Nanobody design against a viral-metagenome globin-family domain: a residue-by-residue review

The chemical problem at this site is a greasy strip with a polar rim. The target is a globin family profile domain-containing protein from a viral metagenome, and the sequence below may be one domain of it. Its helical residues I32, V33, I36 and F37 offer hydrophobic surface, while D30, D40, Q41, R85, R87 and K93 surround them with charge and hydrogen-bonding groups. A binder has to fill the first without stranding the second.

The structures and the outcomes here are all computed; no binding has been measured.

Target sequence: MSETDILIEFKTSLINFFDELIDQFPNEGDLIVIRIFLKDQIPIKDIMDIFLLKINKDDQHLKKMVKERNESFFLDHNIFDSLGRDRINHFKKIWRSGNLDQEDKLVIWKWVDLFIHISDKYVKAKNP

Starting nanobody sequence: EVQLVESGGGLVQAGGSLRLSCVASGIDIELNVLAWYRQPPGNERDWVATIYEDQTYYADSVKGRFTVSRDNAKNTLYLQMNSLEPEDTATYYCWDFFHNIWGQGTLVTVSS

Residues are numbered sequentially along each chain as shown. In the starting binder, CDR1 residue V33 packs on target V33 and I36, CDR2 residues Y52 and Y57 cover I36, D40 and I32, and CDR3 residues W95, F97 and F98 lie over V33, F37 and R87. Framework residues hold the edges: Y37 bonds to D30, E44 pairs with K93, W47 packs on N27, G29 and I32, and D60 bonds to N27. This binder is the first baseline.

1. Binding to the target under F98→N is predicted to be improved. In CDR3, F98 packs on target F37. N98 gives up that contact for a hydrogen bond to Q41 and a backbone hydrogen bond to R85, and neighboring F97 now also packs on R85. A small polar side chain probably suits this edge, where Q41 offers a polar partner. The substitution is carried forward into the new baseline.

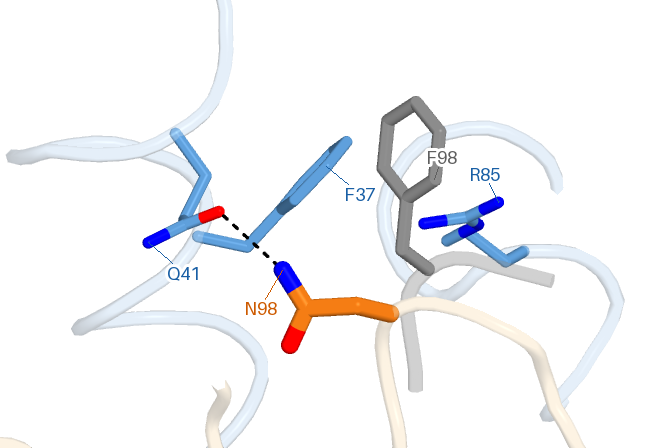
Binder position 98 with the old side chain in gray, the new one (F98→N) in orange, and target residues F37, Q41 and R85 in blue. Here and below, any dashes link polar atoms that lie close in one sampled model; some don't hold up in repeat predictions, and the text doesn't count them.

2. Carrying V33→L and Y57→E, the binder is predicted to bind far worse than the baseline. V33 in CDR1 packs on target V33 and I36, and Y57 in CDR2 packs on I32. The model offers no trustworthy placement for the variant, so its new contacts cannot be read. A charged glutamate in place of an aromatic beside I32 is a plausible cost, but the two substitutions are not separated. The baseline stays.

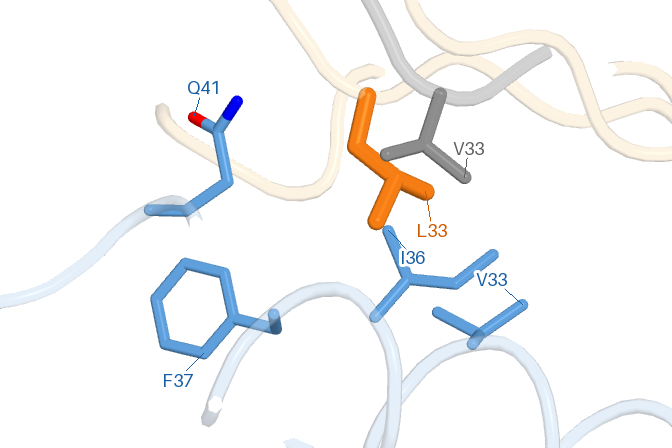
Binder substitution V33→L beside target residues V33, I36, F37 and Q41.

3. In the F97→I, N98→P variant, the interaction with the target is predicted to be greatly weakened. Both residues sit in CDR3: F97 packs on target V33, F37 and R85, while N98 bonds to Q41 and, through its backbone, to R85. The pose is again too uncertain to interpret. Isoleucine lacks an aromatic ring and proline has no polar side chain to replace asparagine's, so either could contribute. The baseline is unchanged.

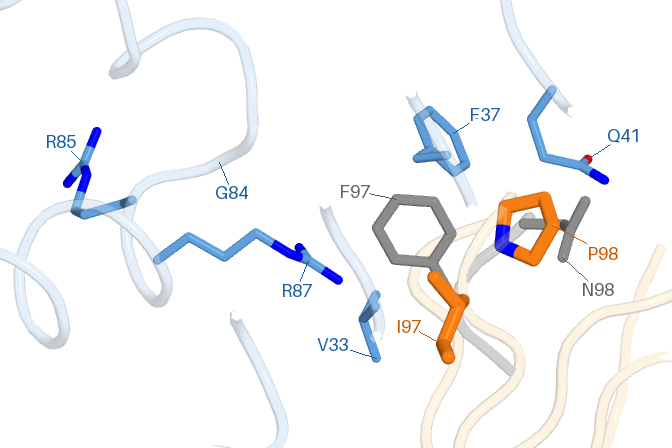
Binder substitutions F97→I and N98→P near target residues V33, F37, Q41, G84, R85 and R87.

4. Given I29→V, Y57→F and N98→W, the model would expect binding that is diminished. Position 29 in CDR1 has no steady target contact before or after. F57 keeps its packing on I32 and adds I36. W98 packs on F37 and R85 but loses both of asparagine's hydrogen bonds; Y52 also loses its bond to Q41, and F97 its packing on R85. The added hydrophobic contact seemingly does not repay the lost polar ones, though the blame cannot be assigned to one substitution. The baseline stays.

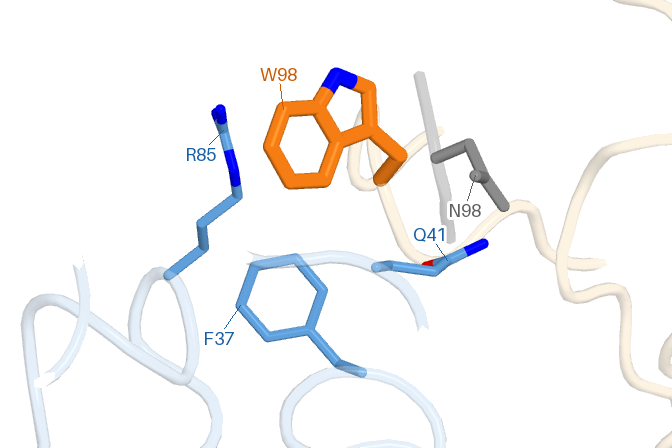
Binder substitution N98→W beside target residues F37, Q41 and R85.

5. In this binder, E30→R with N98→Q leaves predicted binding about the same. E30, in CDR1, has no steady target contact, and neither does R30. Q98 reproduces the asparagine's hydrogen bond to Q41 and its backbone bond to R85. Glutamine carries the same amide group on a longer side chain, which probably explains why it can stand in here. With no clear gain, the baseline is kept.

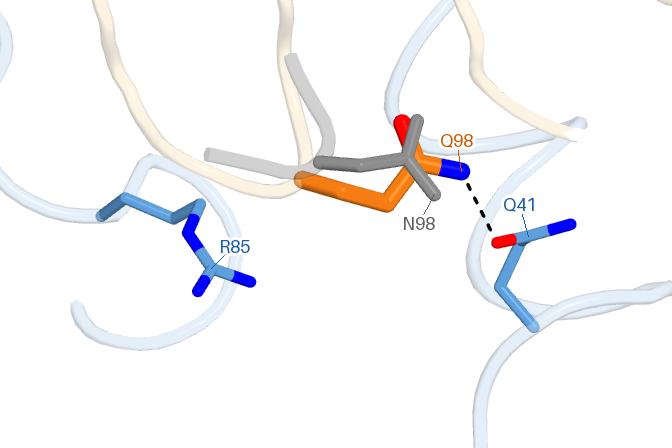
Binder substitution N98→Q beside target residues Q41 and R85.

6. Binding to the target under N98→Q and N100→Q is predicted to be impaired. Q98 still bonds to Q41, but the backbone bond to R85 is gone, as is F97's packing on R85. At CDR3 position 100, asparagine only grazes R85 and R87, and glutamine only grazes L83 and R87. Because Q98 is tolerated in the previous design, the longer side chain at 100 may be what disturbs the loop; the pair does not prove it. The baseline stays.

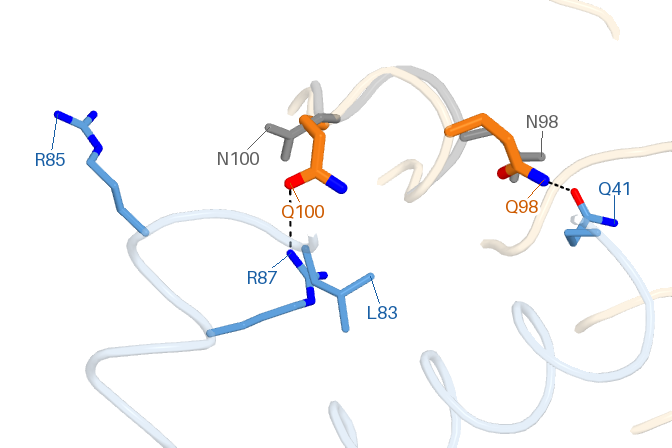
Binder substitutions N98→Q and N100→Q near target residues Q41, L83, R85 and R87.

7. Carrying V33→T, T50→S and F97→I, the binder is predicted to bind far worse than the baseline. V33 and F97 both pack on target V33, with I36 beside the first and F37 and R85 beside the second; T50 in CDR2 makes only marginal contact with V33 and I36. No reliable pose emerges for the variant. Threonine brings polarity to a hydrophobic contact and isoleucine removes a ring, both plausible costs, but three changes are entangled. The baseline is unchanged.

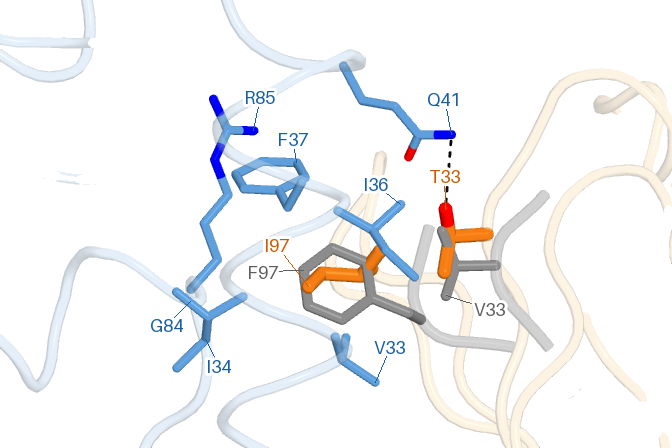
Binder substitutions V33→T and F97→I near target residues V33, I34, I36, F37, Q41, G84 and R85.

8. In the V33→A variant, the interaction with the target is predicted to be greatly weakened. This single substitution acts on the CDR1 side chain that packs on target V33 and I36, and the model cannot place the result with confidence. Alanine is smaller and would be expected to fill less of the space against those two residues. Here the effect belongs to position 33 alone. The baseline stays.

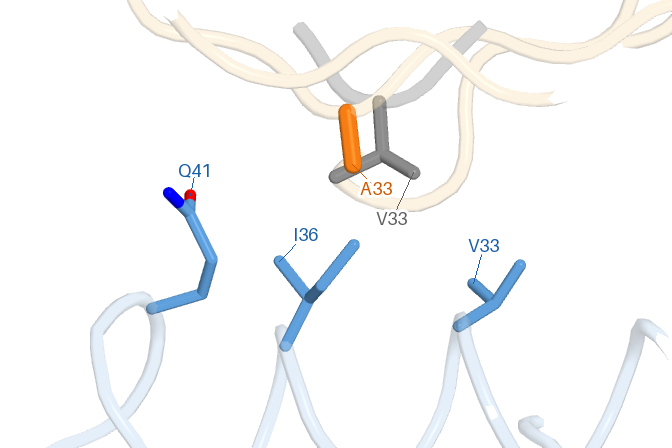
Binder substitution V33→A beside target residues V33, I36 and Q41.

9. Given T50→W and Y57→I, the model would expect binding that is severely diminished. T50 lies lightly against target V33 and I36, and Y57 packs on I32. The variant has no dependable pose. Tryptophan is far bulkier than threonine and may not fit where contact is already close, while isoleucine gives up the aromatic ring at 57; the two effects remain unresolved. The baseline is kept.

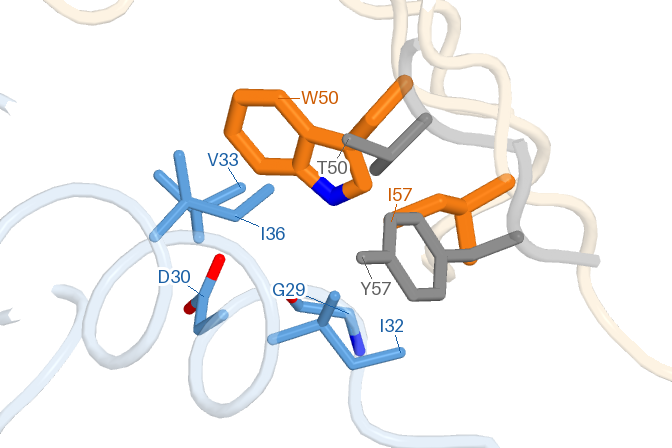
Binder substitutions T50→W and Y57→I near target residues G29, D30, I32, V33 and I36.

10. In this binder, Y52→P with A59→F reduces predicted binding. Y52, in CDR2, packs on I36 and D40 and bonds to Q41; P52 retains only the I36 contact. F59 packs on N27, which A59 hardly meets. Binder V33 also gains packing on F37 and Q41, and T50 on target V33. These gains do not make up the difference, perhaps because proline cannot replace tyrosine's ring and hydroxyl. The baseline stays.

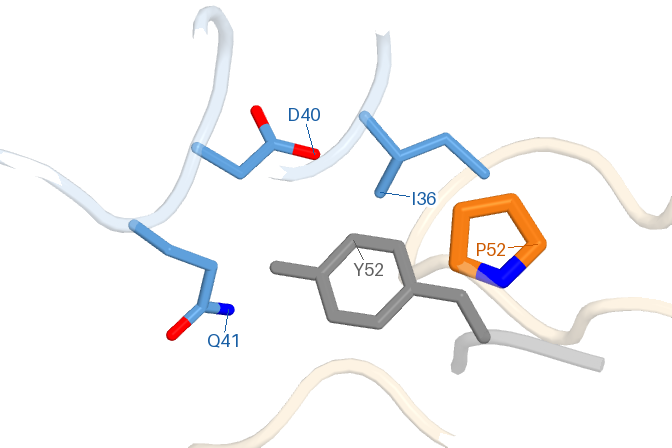
Binder substitution Y52→P beside target residues I36, D40 and Q41.

11. Binding to the target under D28→T is predicted to be preserved, at about the baseline's level. Neither D28 nor T28, in CDR1, has a steady target contact. Removing a negative charge here changes little, consistent with a position outside the interface. The baseline is unchanged.

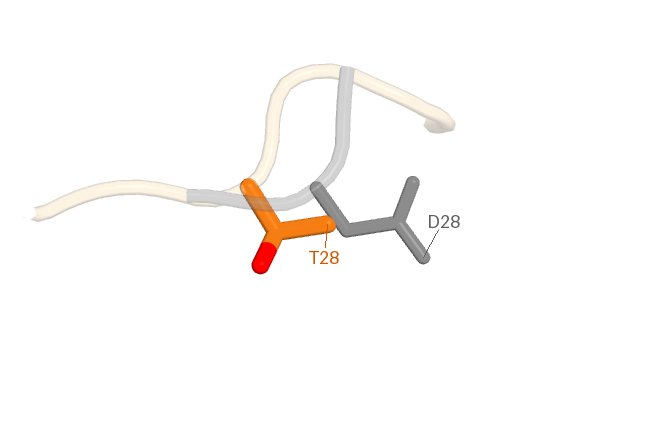
Binder substitution D28→T, with no target residue close enough to be drawn.

12. Carrying V33→I and F97→Y, the binder is predicted to bind far better than the baseline. I33 keeps the packing on target V33 and I36 and extends it to F37 and Q41. Y97 keeps F97's contacts with V33, F37 and R85, while its side chain bonds to the backbone of L83 and its own backbone bonds to R85. Y52 loses its bond to Q41. One extra carbon at 33 and a hydroxyl at 97 plausibly both help, but their shares are unknown. Both enter the new baseline.

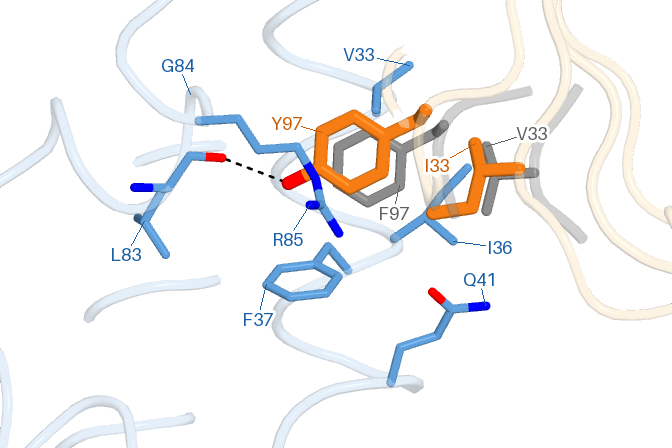
Binder substitutions V33→I and F97→Y near target residues V33, I36, F37, Q41, L83, G84 and R85.

13. In the Y97→D variant, the interaction with the target is predicted to be greatly weakened. Y97 packs on V33, F37 and R85 and makes the hydrogen bonds to L83 and R85. The model finds no credible pose for D97. Nearby R85 might seem to invite an acid, but aspartate is small and charged, a poor substitute for an aromatic ring against V33 and F37. The baseline stays.

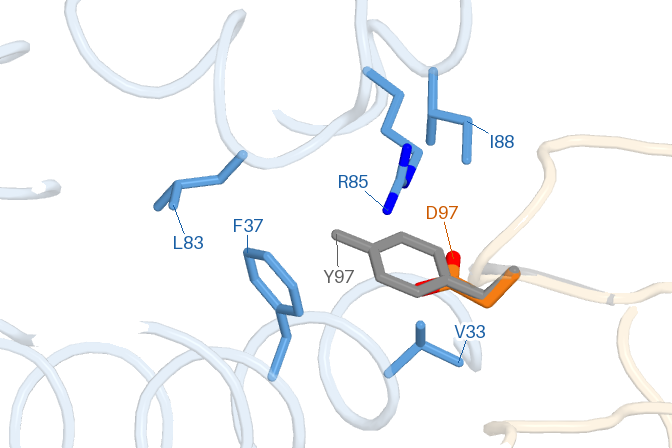
Binder substitution Y97→D, laid onto the earlier design's pose, with target residues V33, F37, L83, R85 and I88.

14. Given Y52→H, Y57→T and Y97→L, the model would expect binding that is severely diminished. The three tyrosines together cover I36, D40 and Q41 (Y52), I32 and I36 (Y57), and V33, F37, L83 and R85 (Y97). With no firm pose, their replacements cannot be judged one by one. The loss of two aromatic rings and three hydroxyls is a reasonable suspect. The baseline is kept.

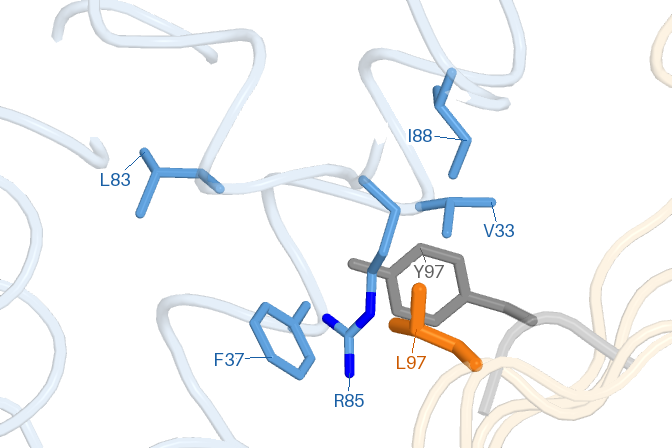
Binder substitution Y97→L near target residues V33, F37, L83, R85 and I88.

15. In this binder, D28→T, L31→N and E53→K together boost predicted binding. Positions 28 and 53 have no steady target contact before or after, and residue 31 keeps its backbone hydrogen bond to Q41. Y97 gains packing on L83, while N98 loses its backbone bond to R85. These contacts do not clearly explain the gain. D28→T is neutral alone in an earlier baseline, which hints at the other two without settling it. All three are carried forward.

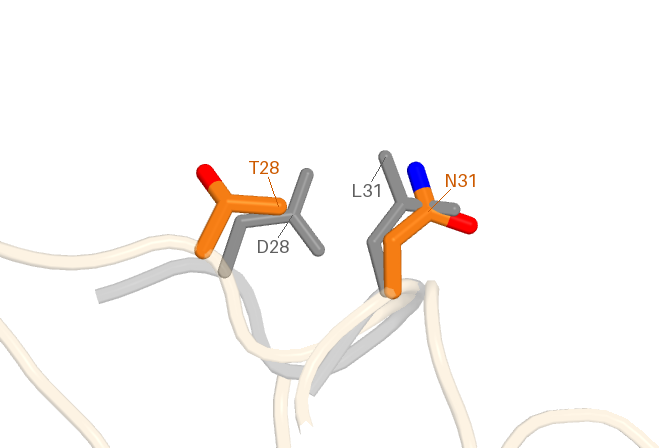
Binder substitutions D28→T and L31→N, with no target residue close enough to be drawn.

16. Binding to the target under I33→K, Y57→V and Y97→E is predicted to be severely impaired. I33 packs on V33, I36, F37 and Q41; Y57 on I32 and I36; Y97 on V33, F37, L83 and R85, with its hydrogen bonds besides. The variant's pose is unreliable. Placing charges at 33 and 97 against hydrophobic surface is a likely penalty, although the three changes are not separated. The baseline stays.

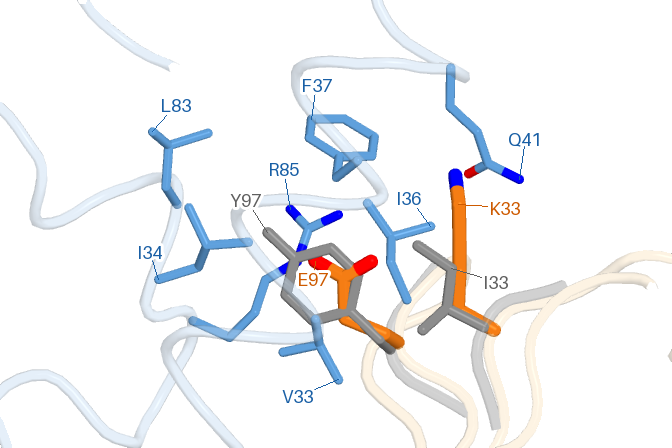
Binder substitutions I33→K and Y97→E, laid onto the earlier design's pose, with target residues V33, I34, I36, F37, Q41, L83 and R85.

17. Carrying Y97→L alone, the binder is predicted to bind far worse than the baseline. This time the contacts are readable: L97 still packs on V33 and F37, but loses L83, R85 and both hydrogen bonds. E44's salt bridge with K93 and W95's packing on R85 disappear too, while Y52 gains a bond to Q41. Leucine is hydrophobic but has neither ring nor hydroxyl, so greasiness alone appears insufficient here. The baseline is unchanged.

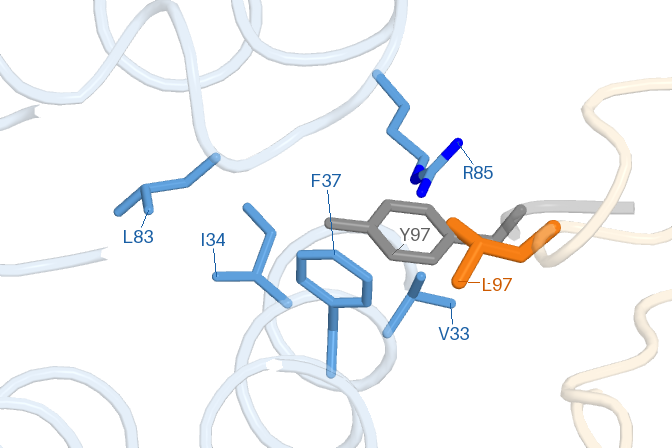
Binder substitution Y97→L beside target residues V33, I34, F37, L83 and R85.

18. In the Y52→T, Y97→L, N100→L variant, the interaction with the target is predicted to be greatly weakened. Y52 packs on I36, D40 and Q41, Y97 holds its central contacts, and N100 packs on R85. No convincing pose is available for the variant. Y97→L is already very costly alone, so it probably accounts for much of the loss; the effects of T52 and L100 stay hidden. The baseline stays.

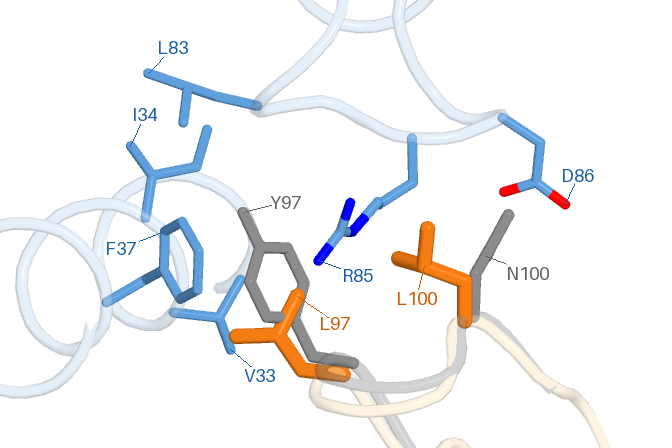
Binder substitutions Y97→L and N100→L, laid onto the earlier design's pose, with target residues V33, I34, F37, L83, R85 and D86.

19. Given I33→Y and Y57→D, the model would expect binding that is severely diminished. I33 packs on V33, I36, F37 and Q41, and Y57 on I32 and I36. The pose is not reliable enough to show what replaces them. Tyrosine may be too large for the space isoleucine fills, and aspartate puts a charge beside two isoleucines; neither effect is isolated. The baseline is kept.

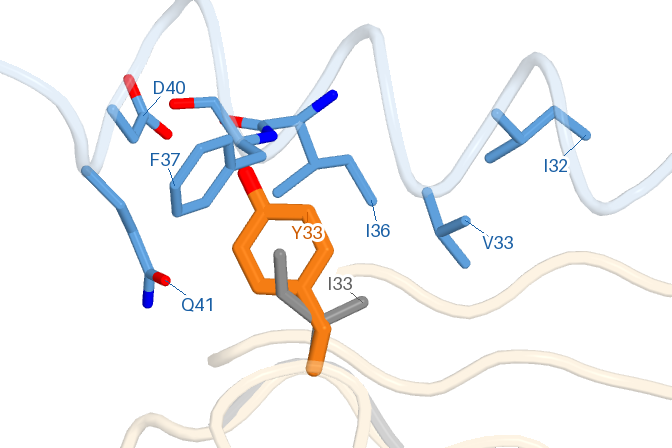
Binder substitution I33→Y, laid onto the earlier design's pose, with target residues I32, V33, I36, F37, D40 and Q41.

The best design overall is therefore the one from paragraph 15, carrying D28→T, L31→N, V33→I, E53→K, F97→Y and F98→N. It is predicted to bind far better than the starting binder, with a confident modelled interface.

Final nanobody sequence: EVQLVESGGGLVQAGGSLRLSCVASGITIENNILAWYRQPPGNERDWVATIYKDQTYYADSVKGRFTVSRDNAKNTLYLQMNSLEPEDTATYYCWDYNHNIWGQGTLVTVSS

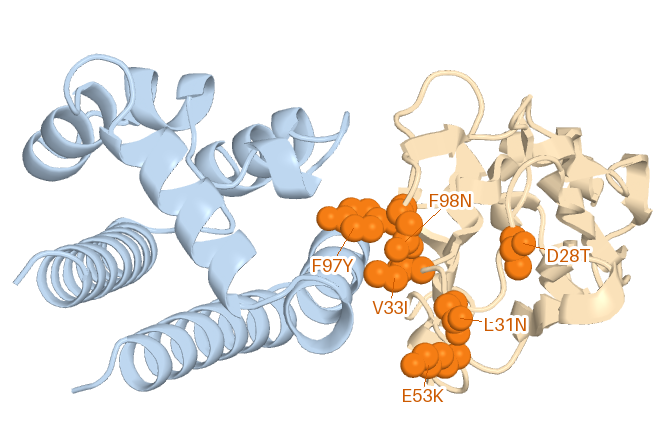
The whole final complex, with the target in pale blue, the binder in pale orange, and the side chains that differ from the start as orange spheres.

What this target wants, as far as the predictions favor anything, is a hydrophobic center with polar groups at its edge. Binder position 33 needs a mid-sized branched aliphatic: isoleucine appears in the best design, valine is workable, and alanine alone is very costly. Leucine, threonine, lysine and tyrosine also fare badly there, but always alongside other changes. Position 97 favors tyrosine, which combines ring packing with a hydrogen bond to L83; leucine and aspartate each fail there alone.

Position 98 favors a small polar residue. Asparagine beats phenylalanine directly, and glutamine can match it, though not in every combination. Tyrosines at 52 and 57 are best kept: every design that replaces either is predicted to do worse, though never as a lone change. Changes at 50 and 100 also accompany losses, without proof that they cause them. Framework residues Y37, E44, W47 and D60 hold the rim in the final model and are untested, so keeping them is the cautious choice. Positions 28, 31 and 53 leave more freedom, and which of them drives the late gain remains open.